# A minibinder against chloramphenicol acetyltransferase

The target is chloramphenicol acetyltransferase from Bacteroidota.

Target sequence: MKIIDLENWNRKEHFEFFSKMESPYFGFTTEVDCTKAYNHAKENGDSFFATYLHRSMIAVNTVDELKLRIIDGEVILYDTIHAGSTIGRADGTFGFAFIPFSPDFRVFNATMQKEIEAVQQSSGLRLNNGDLGKDLIRHTTIPWNSFSALLHPTSFNNSESVPKITFGKFSIRDGKKYLPVSVEAHHGLADGLHLARYLEEFQKQLDGELL

Starting binder sequence: MSPIEELRKLLNYNSPNYAYLVNEVRRALGDPEAFDRAFAEVRRELENDEEAQRIVERIYEELKRQQ

Computed backbone of the complex, before any changes:
């Protein structure tokens, strides 16, 4: 990890401006074409969920502004961002999973499947040290809706800087599968350009061959 | 593979958050009205997955025969 030199950072004034807001998070909801990734996962006998989550995390790790965090008043650039996610249980509750990132899909997926099982055999929130860290994206999947807008819970006195990514239920149009995705980030650390870069890279990853 | 495990695999392909729905189907076995209600939800949640729909109906018929 690397500490950002705030005095020479070209976004210093943006950081200071937005960090003073009570709710400094912004984002948008859009869709990505997941047709190729869906078909590729099926052909390989892989979970579609695991496939698009991994490809999204590859994209996250290519955008420096999504790897910035506010830690004790400093801005830290992490080398690697990991995946946090809610996972549903048979009783209708959820718990938290934490999946260390790996560029190797097999490694990432093996850890994810163990974490899903562990959540489903547990009760309560199942917080762990990984979920309490800052070098992650907080994910939720809402498989019941092809949503077009989303709001998250907000803490007004929270210096939280971890981005949130939420996926929905894909819809079909003109023979293609479109996956809703919501991305939220701290506006002192990222702008709309950086979220757009994430989405462009995510689309490229969804269109590519399985890693 | 049993029909329930096949249903679990089919739903988990799309989302691990469908675990509650597998449980609802399992709990409804032996009660035809409850079973049809639980399976109506399976159909609704996978309605946009044309590749899954034929598999869902096969699983439905297999589970129905076992009642």
């Amino acid at each position: 990890m690397k500490i950002i030199d705030l005095e020479n950072w070209n976004r210093k004034e943006h950081f200071e401006f937005f960090s003073k807001m009570e709710s400094p998070y912004f984002g948008f909801t859009t869709e990505v074409d997941c047709t190729k990734a869906y078909n590729h996962a099926k052909e390989n006998g892989d979970s579609f969920f695991a496939t698009y989550l991994h490809r999204s995390m590859i994209a996250v790790n290519t955008v420096d502004e999504l790897k910035l965090r506010i830690i004790d008043g400093e801005v830290i650039l992490y080398d690697t961002i990991h995946a946090g996610s809610t996972i549903g249980r048979a009783d209708g509750t959820f718990g938290f999973a934490f999946i260390p990132f790996s560029p190797d899909f097999r490694v990432f997926n093996a850890t994810m499947q163990k974490e899903i099982e562990a959540v489903q055999q547990s009760s309560g929130l199942r917080l762990n040290n990984g979920d309490l860290g800052k070098d992650l994206i907080r994910h939720t999947t809402i498989p019941w809706n092809s949503f077009s807008a989303l709001l998250h819970p907000t803490s007004f006195n929270n210096s939280e800087s971890v981005p949130k990514i939420t996926f929905g239920k894909f819809s079909i149009r003109d023979g293609k599968k479109y996956l809703p995705v919501s991305v939220e980030a701290h506006h002192g650390l990222a702008d709309g350009l950086h979220l757009a870069r994430y989405l462009e890279e995510f689309q490229k990853q969804l269109d590519g061959e399985l890693l | 593979m049993s029909p329930i495990e096949e249903l679990r695999k089919l739903l988990n392909y799309n989302s691990p958050n469908y675990a509650y729905l597998v449980n609802e189907v399992r709990r409804a076995l032996g009660d035809p009205e409850a079973f049809d209600r639980a399976f109506a939800e399976v159909r609704r949640e996978l309605e946009n997955d044309e590749e899954a729909q034929r598999i869902v109906e096969r699983i439905y018929e297999e589970l129905k025969r076992q009642q």

All structures and binding changes here are computed predictions, not measurements.

## The start of binder helix 2

The first design applies Pro16Trp and Tyr20Phe to the starting binder, which serves as the baseline. Binder Pro16 rests against target Phe49, Ile87 and Ile116, while Tyr20 touches and hydrogen-bonds to target Trp144. When modeled, the pair appears to impair binding severely. The variant cannot be placed reliably on the target. Tryptophan may overfill the proline's hydrophobic niche, and phenylalanine lacks a hydroxyl for hydrogen bonding, so either swap could be responsible.

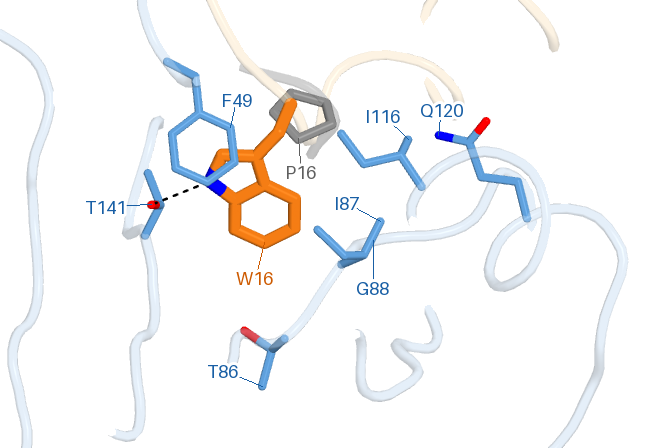
Pro16Trp near target Phe49, Ile87 and Ile116, with the old side chain gray, the new one orange and target residues blue. Dashes in these pictures mark polar contacts in a single prediction; the text follows the consensus of the predictions, so the two can differ.

Pro16Phe changes the same proline, now together with Tyr18Phe. Binder Tyr18 lies against target Pro143 and hydrogen-bonds to its backbone. Versus the baseline, this design is predicted to bind worse. Phe16 leaves the niche for target Gly88, Phe94, Pro143 and Trp144, while Phe18 only grazes target Ile116 and Gln120. Binder Tyr13 also loses its backbone hydrogen bond to target Phe49. The binder seems to shift, perhaps to accommodate the larger ring or because the tyrosine's tether is gone.

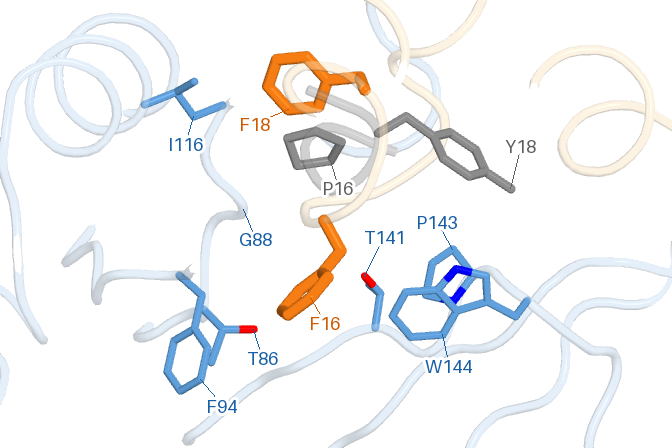
Pro16Phe and Tyr18Phe near target Phe94, Ile116, Pro143 and Trp144, with the old binder laid onto the new pose.

Another design pairs Pro16Phe with Ala19Tyr, replacing an alanine that touches target Arg89. With these swaps applied, predicted binding is sharply reduced. No dependable bound arrangement emerges. Two aromatic rings in place of compact side chains plausibly hold helix 2 away from the target.

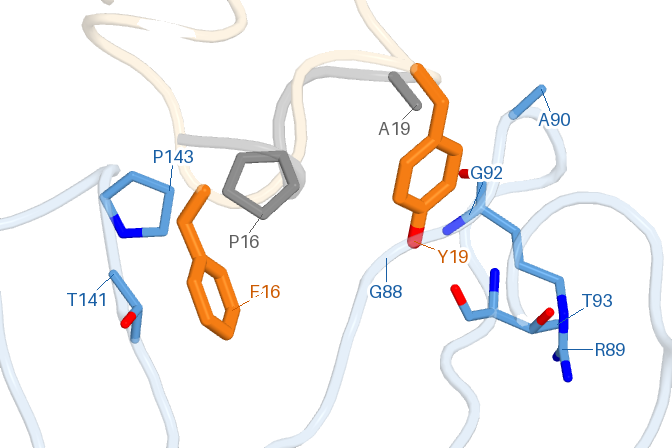
Pro16Phe and Ala19Tyr laid onto the earlier pose, near target Gly88, Arg89 and Ala90.

Tyr18His alone changes the residue bonded to the backbone of target Pro143. Following this swap, the binder is expected to bind more weakly. His18 still touches the proline but makes no hydrogen bond, probably because it cannot reach as far as the tyrosine hydroxyl. The starting binder remains the baseline.

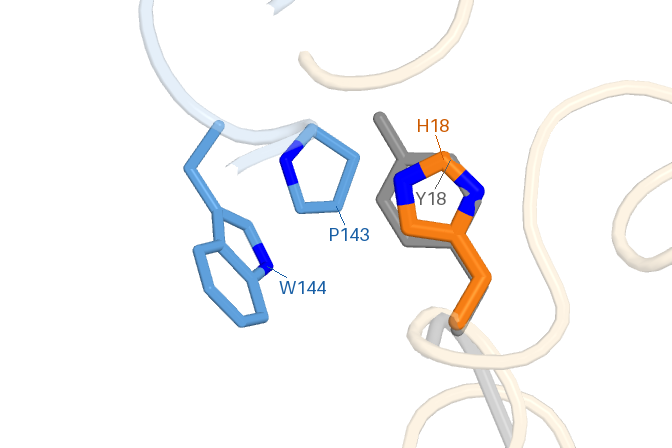
Tyr18His beside target Pro143 and Trp144.

## Around target Tyr38 and Lys42

Ser15Ala changes a binder loop residue that contacts target Pro143, and Glu51Lys changes a helix 4 residue that only brushes target Tyr38 and Lys42. According to the prediction, this variant binds worse than the baseline. Ala15 keeps the proline contact and Lys51 gains a hydrogen bond to target Asn39, so the contacts do not explain the loss. A positive charge near target Lys42 is one possible cost.

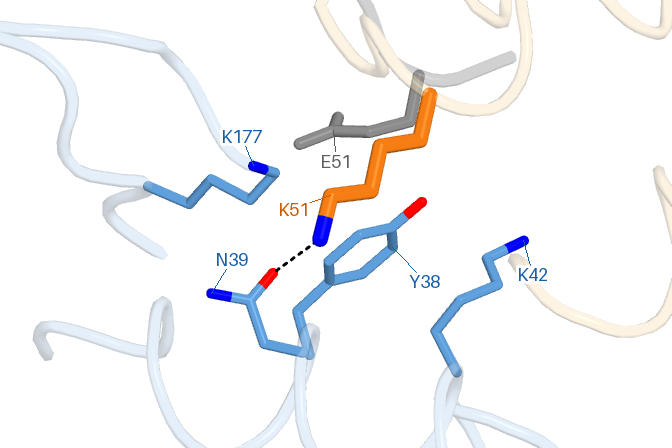
Glu51Lys near target Tyr38, Asn39 and Lys42.

The next design combines Tyr13Trp with Asn23Gly. Binder Tyr13, in helix 1, nestles among target Tyr38, Ala41, Lys42, Asp46, Ser47 and Phe48, hydrogen-bonding to the backbone of Tyr38 and Lys42. Binder Asn23 touches target Ala90. The modeled pair appears to enhance binding, and it becomes the baseline.

Trp13 keeps the same neighbors and the main-chain hydrogen bonds to target Phe48 and Phe49, but its side chain now bonds to the backbone of target Asp46. Gly23 has little contact. Binder Tyr20 gains a backbone bond to target Arg89, and binder Glu45 a salt bridge to target Lys169. The indole may fill its site better, or glycine may let helix 2 settle closer.

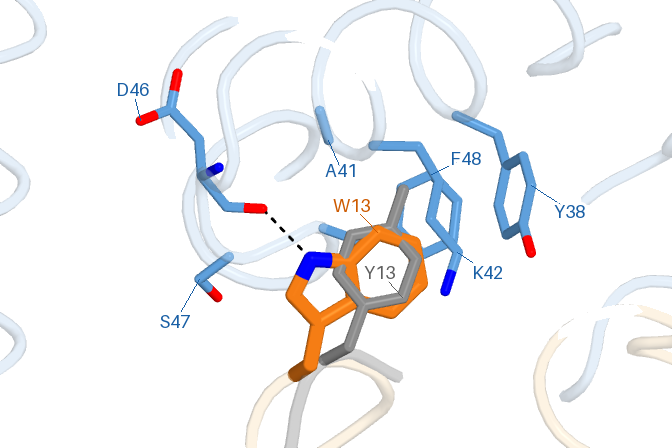
Tyr13Trp among target Tyr38, Ala41, Lys42, Asp46, Ser47 and Phe48.

## The target strands at Gly88 and Thr141

Pro16His alters the proline in the hydrophobic niche. It comes with Glu45Trp in helix 3, where the glutamate touches target Trp144 and pairs with target Lys169. Versus the baseline, the design is computed to bind far worse. His16 bonds to the backbone of target Thr86 but loses Ile116, while Trp45 meets target Pro143 and Trp144 and gives up the bonds to Lys169. Burying a polar ring and removing a salt bridge could both contribute.

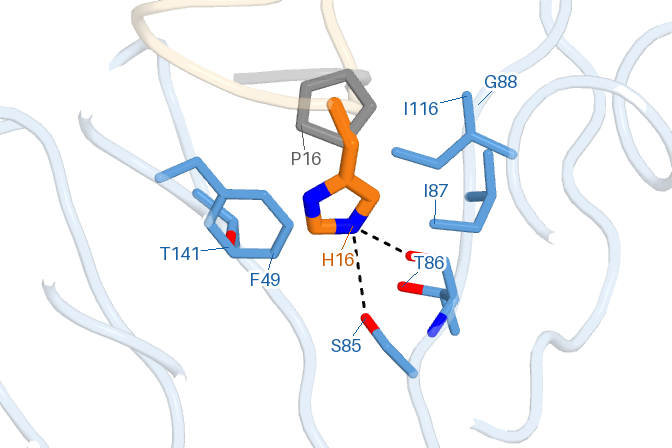
Pro16His near target Phe49, Thr86, Ile87 and Ile116.

Asn17Ile and Asp49Trp replace two polar residues. Binder Asn17 hydrogen-bonds to the backbone of target Gly88 and Thr141, while Asp49, in a loop, bonds to target Tyr38 and touches Phe170. With both applied, modeled binding is greatly reduced, and the binder's position becomes uncertain. Isoleucine may suit this polar site poorly, or tryptophan may crowd the loop's contact.

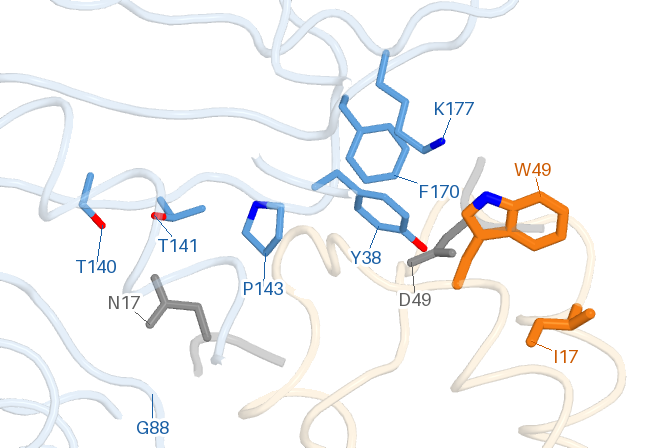
Asn17Ile and Asp49Trp laid onto the earlier pose, near target Gly88, Thr141, Tyr38 and Phe170.

Asn17His changes only the asparagine that bridges those two target strands. Following this swap, the binder is predicted to bind much more weakly. There is no trustworthy pose to inspect. Histidine can form hydrogen bonds, so the likelier problem is a broad, rigid ring in a confined space.

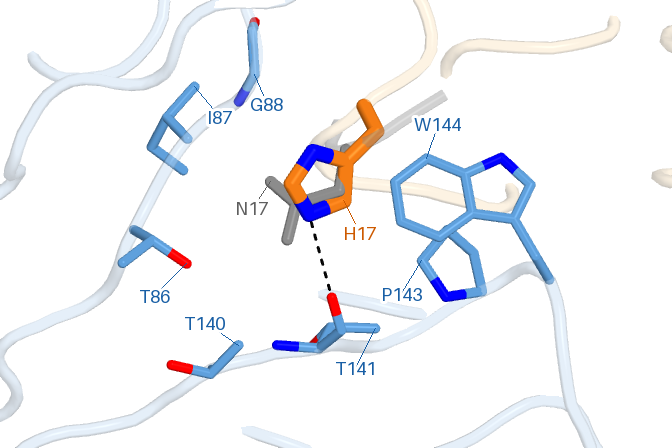
Asn17His near target Thr86, Gly88, Thr140 and Thr141.

Asn17Gln changes the same residue, alongside Asn14Phe in helix 1, where the asparagine only skims target Phe49, Tyr52 and Phe170. According to the prediction, this variant binds better than the baseline, and both swaps are carried forward.

Gln17 keeps the bond to target Gly88 and trades the one to Thr141 for bonds to Thr86 and Thr140. Phe14 leans on target Phe170, while binder Asp49 loses some contact with target Tyr38. A longer, flexible amide seems able to reach the threonine hydroxyls, though the new aromatic contact could also account for the gain.

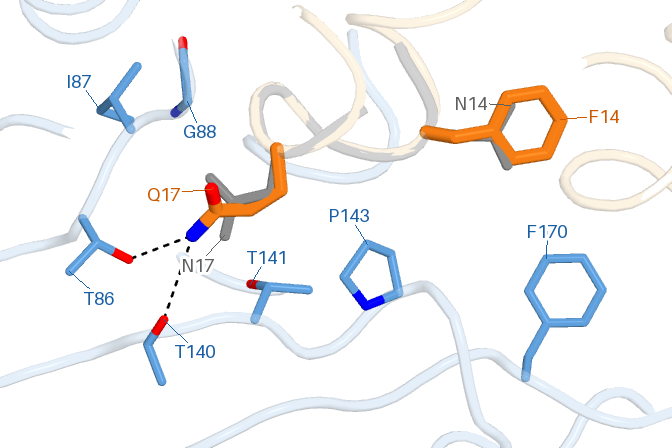
Asn17Gln and Asn14Phe with target Thr86, Gly88, Thr140 and Phe170.

## Binder helix 1 and the loops

Ser15Leu enlarges the residue beside target Pro143, and Glu51Tyr replaces a glutamate that now forms a salt bridge with target Lys42. As modeled, the combination appears to impair binding. Leu15 touches target Thr141 and Pro143, and Tyr51 lies against Lys42 without the charge pairing. Helix 1 gains hydrogen bonds, but binder Gln17 loses its bond to target Thr140, and binder Tyr18 its bond to Pro143. Leucine may displace these neighbors, and the missing salt bridge may add to the cost.

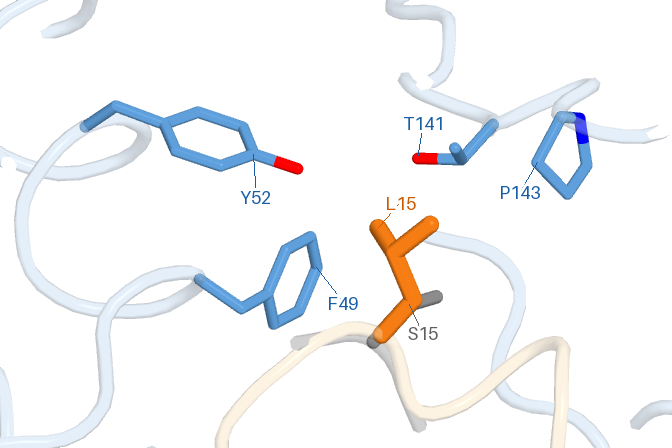
Ser15Leu near target Phe49, Tyr52, Thr141 and Pro143.

Glu6Ile changes a helix 1 residue with no lasting target contact, while Trp13Tyr returns tyrosine to the site between target Tyr38 and Phe48. Versus the baseline, this design is expected to bind worse. Ile6 also finds no steady partner. Tyr13 keeps the main-chain bonds but loses contact with target Ala41 and Lys42, along with the hydrogen bond to Asp46. This suggests that tryptophan fits better, although an effect of Ile6 cannot be excluded.

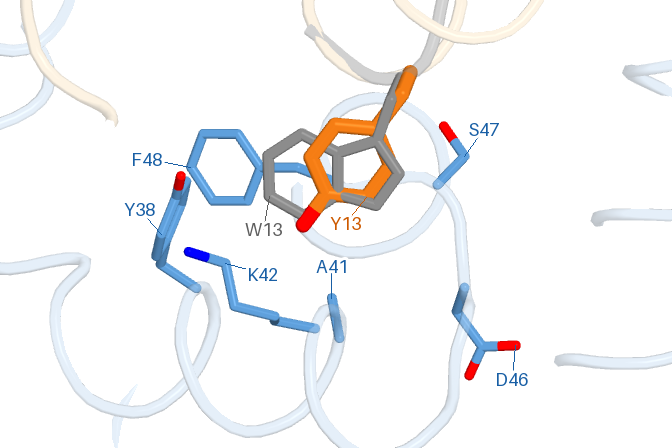
Trp13Tyr among target Tyr38, Ala41, Lys42 and Asp46.

Asn48Asp puts a charge on a binder loop residue that hydrogen-bonds to the backbone of target Phe170 and touches both Phe170 and Ile172. With this swap applied, predicted binding is enhanced, and the design becomes the baseline.

Asp48 retains only the Ile172 contact, and binder Phe14, Arg44 and Glu45 also lose contacts. Elsewhere, binder Arg8 and Asn12 gain hydrogen bonds to target Gln120, although binder Glu5 nears the like-charged target Glu117. The local contacts do not explain the gain. Attraction toward target Lys169 or a resettling of helix 1 may contribute.

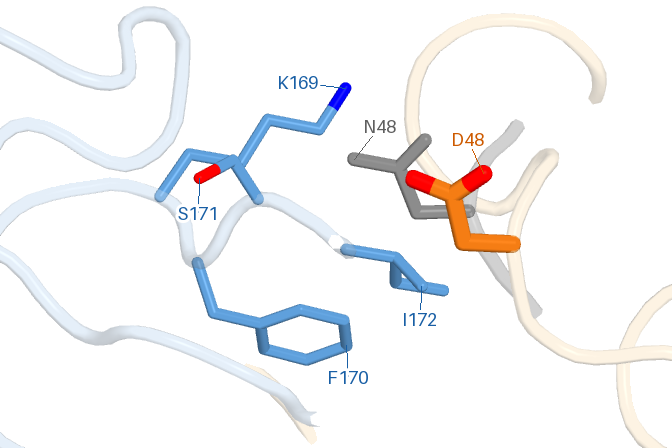
Asn48Asp beside target Lys169, Phe170 and Ile172.

## Binder helix 2 and its flanking contacts

Pro16Ile and Arg27Leu both fall in helix 2. Binder Pro16 occupies its niche and now shares a backbone hydrogen bond with target Gly88, whereas Arg27 scarcely reaches target Ala90 and Asp91. Following these swaps, the binder is computed to bind far more weakly. It adopts no well-defined position. Isoleucine is hydrophobic, so if position 16 is responsible, the niche probably depends on proline's compact shape or backbone geometry.

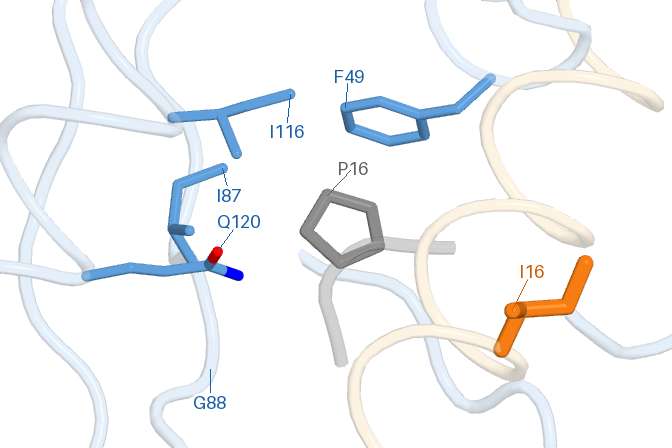
Pro16Ile laid onto the earlier pose, near target Phe49, Ile87 and Ile116.

Trp13Tyr replaces the indole bonded to target Asp46, this time together with Ala19Trp, at an alanine lying against target Gly88 and Arg89. According to the prediction, this variant binds far worse than the baseline. Tyr13 keeps its neighbors and bonds to the backbone of target Tyr38 instead. Trp19 meets target Ile116 and Gln120, and binder Arg8 and Asn12 lose their bonds to that glutamine. The bulky ring may disturb those bonds, adding to any cost at position 13.

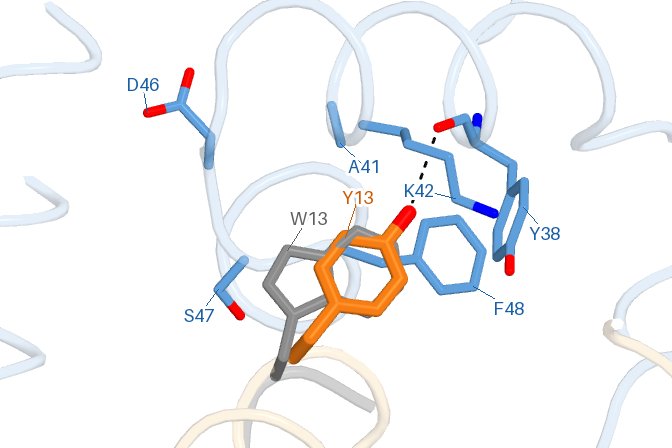
Trp13Tyr with target Tyr38, Lys42, Asp46 and Phe48.

Gln17Thr shortens the residue bonded to target Thr86, Gly88 and Thr140, and Ala19Val enlarges the alanine beside target Arg89. This modeled pair appears to leave binding about the same, so the baseline stays. Thr17 loses the hydrogen bonds but still touches target Pro143 and Trp144, while Val19 contacts target Arg89, Ala90 and Gln120. Valine may offset a loss at position 17, or fitting that space may matter more than bonding within it.

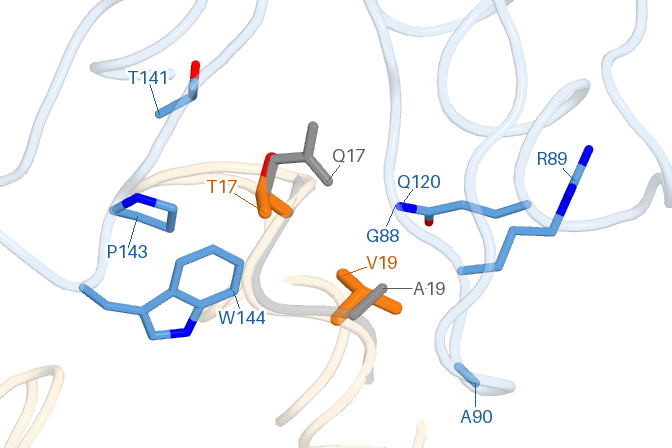
Gln17Thr and Ala19Val near target Arg89, Ala90, Gln120, Pro143 and Trp144.

Tyr18Ala changes the residue bonded to target Pro143, and Asp49Asn neutralizes one that hydrogen-bonds to target Tyr38 and pairs with Lys42. Versus the baseline, the design is predicted to bind far worse. Ala18 has no steady contact, and Asn49 only grazes its former partners. Binder Gln17 also loses its bonds to target Gly88 and Thr140, suggesting that the damage spreads beyond the swapped positions.

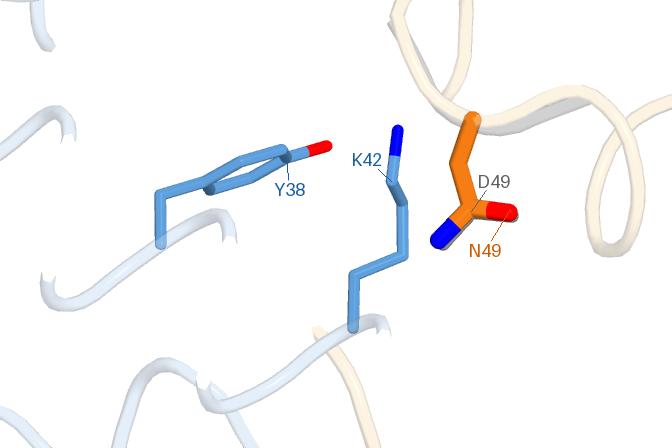
Asp49Asn near target Tyr38 and Lys42, with the old binder laid onto the new pose.

## The whole interface

The best design carries Tyr13Trp, Asn14Phe, Asn17Gln, Asn23Gly and Asn48Asp. Its interface is modeled with confidence, and it is predicted to bind far better than the starting binder.

Final binder sequence: MSPIEELRKLLNWFSPQYAYLVGEVRRALGDPEAFDRAFAEVRRELEDDEEAQRIVERIYEELKRQQ

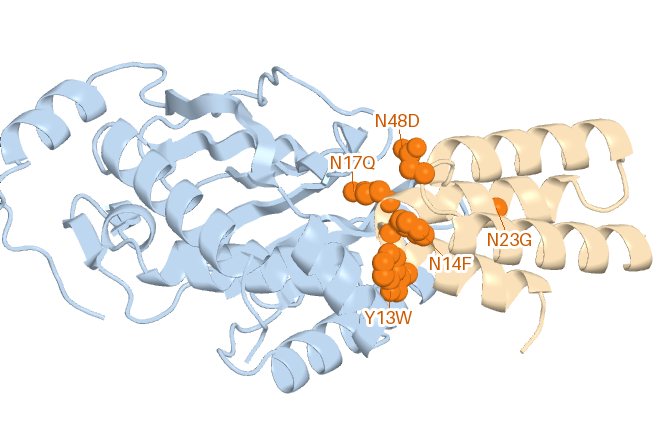
The final complex, with the target pale blue, the binder pale orange and the side chains that differ from the start as orange spheres.

The predictions favor an interface built on binder positions 13 to 20. Position 13 suits a large aromatic residue, apparently tryptophan over tyrosine, with its main chain bonded to target Phe48 and Phe49. Position 16 suits proline against target Phe49, Ile87 and Ile116: every design replacing it fares worse, though each has a second swap. Position 17 takes a polar side chain without a ring, with glutamine reaching target Thr86 and Thr140. Position 18 favors tyrosine, which reaches the backbone of target Pro143.

Around this core, the favored designs keep positions 15 and 19 small and retain Tyr20 against target Trp144. They also carry Asp48, with acidic residues at 45, 49 and 51 facing target Lys169 and Lys42. The predictions argue against histidine at 17 or 18 and, on the evidence of paired swaps, against bulk at 15, 16 or 19 and the removal of those acidic charges.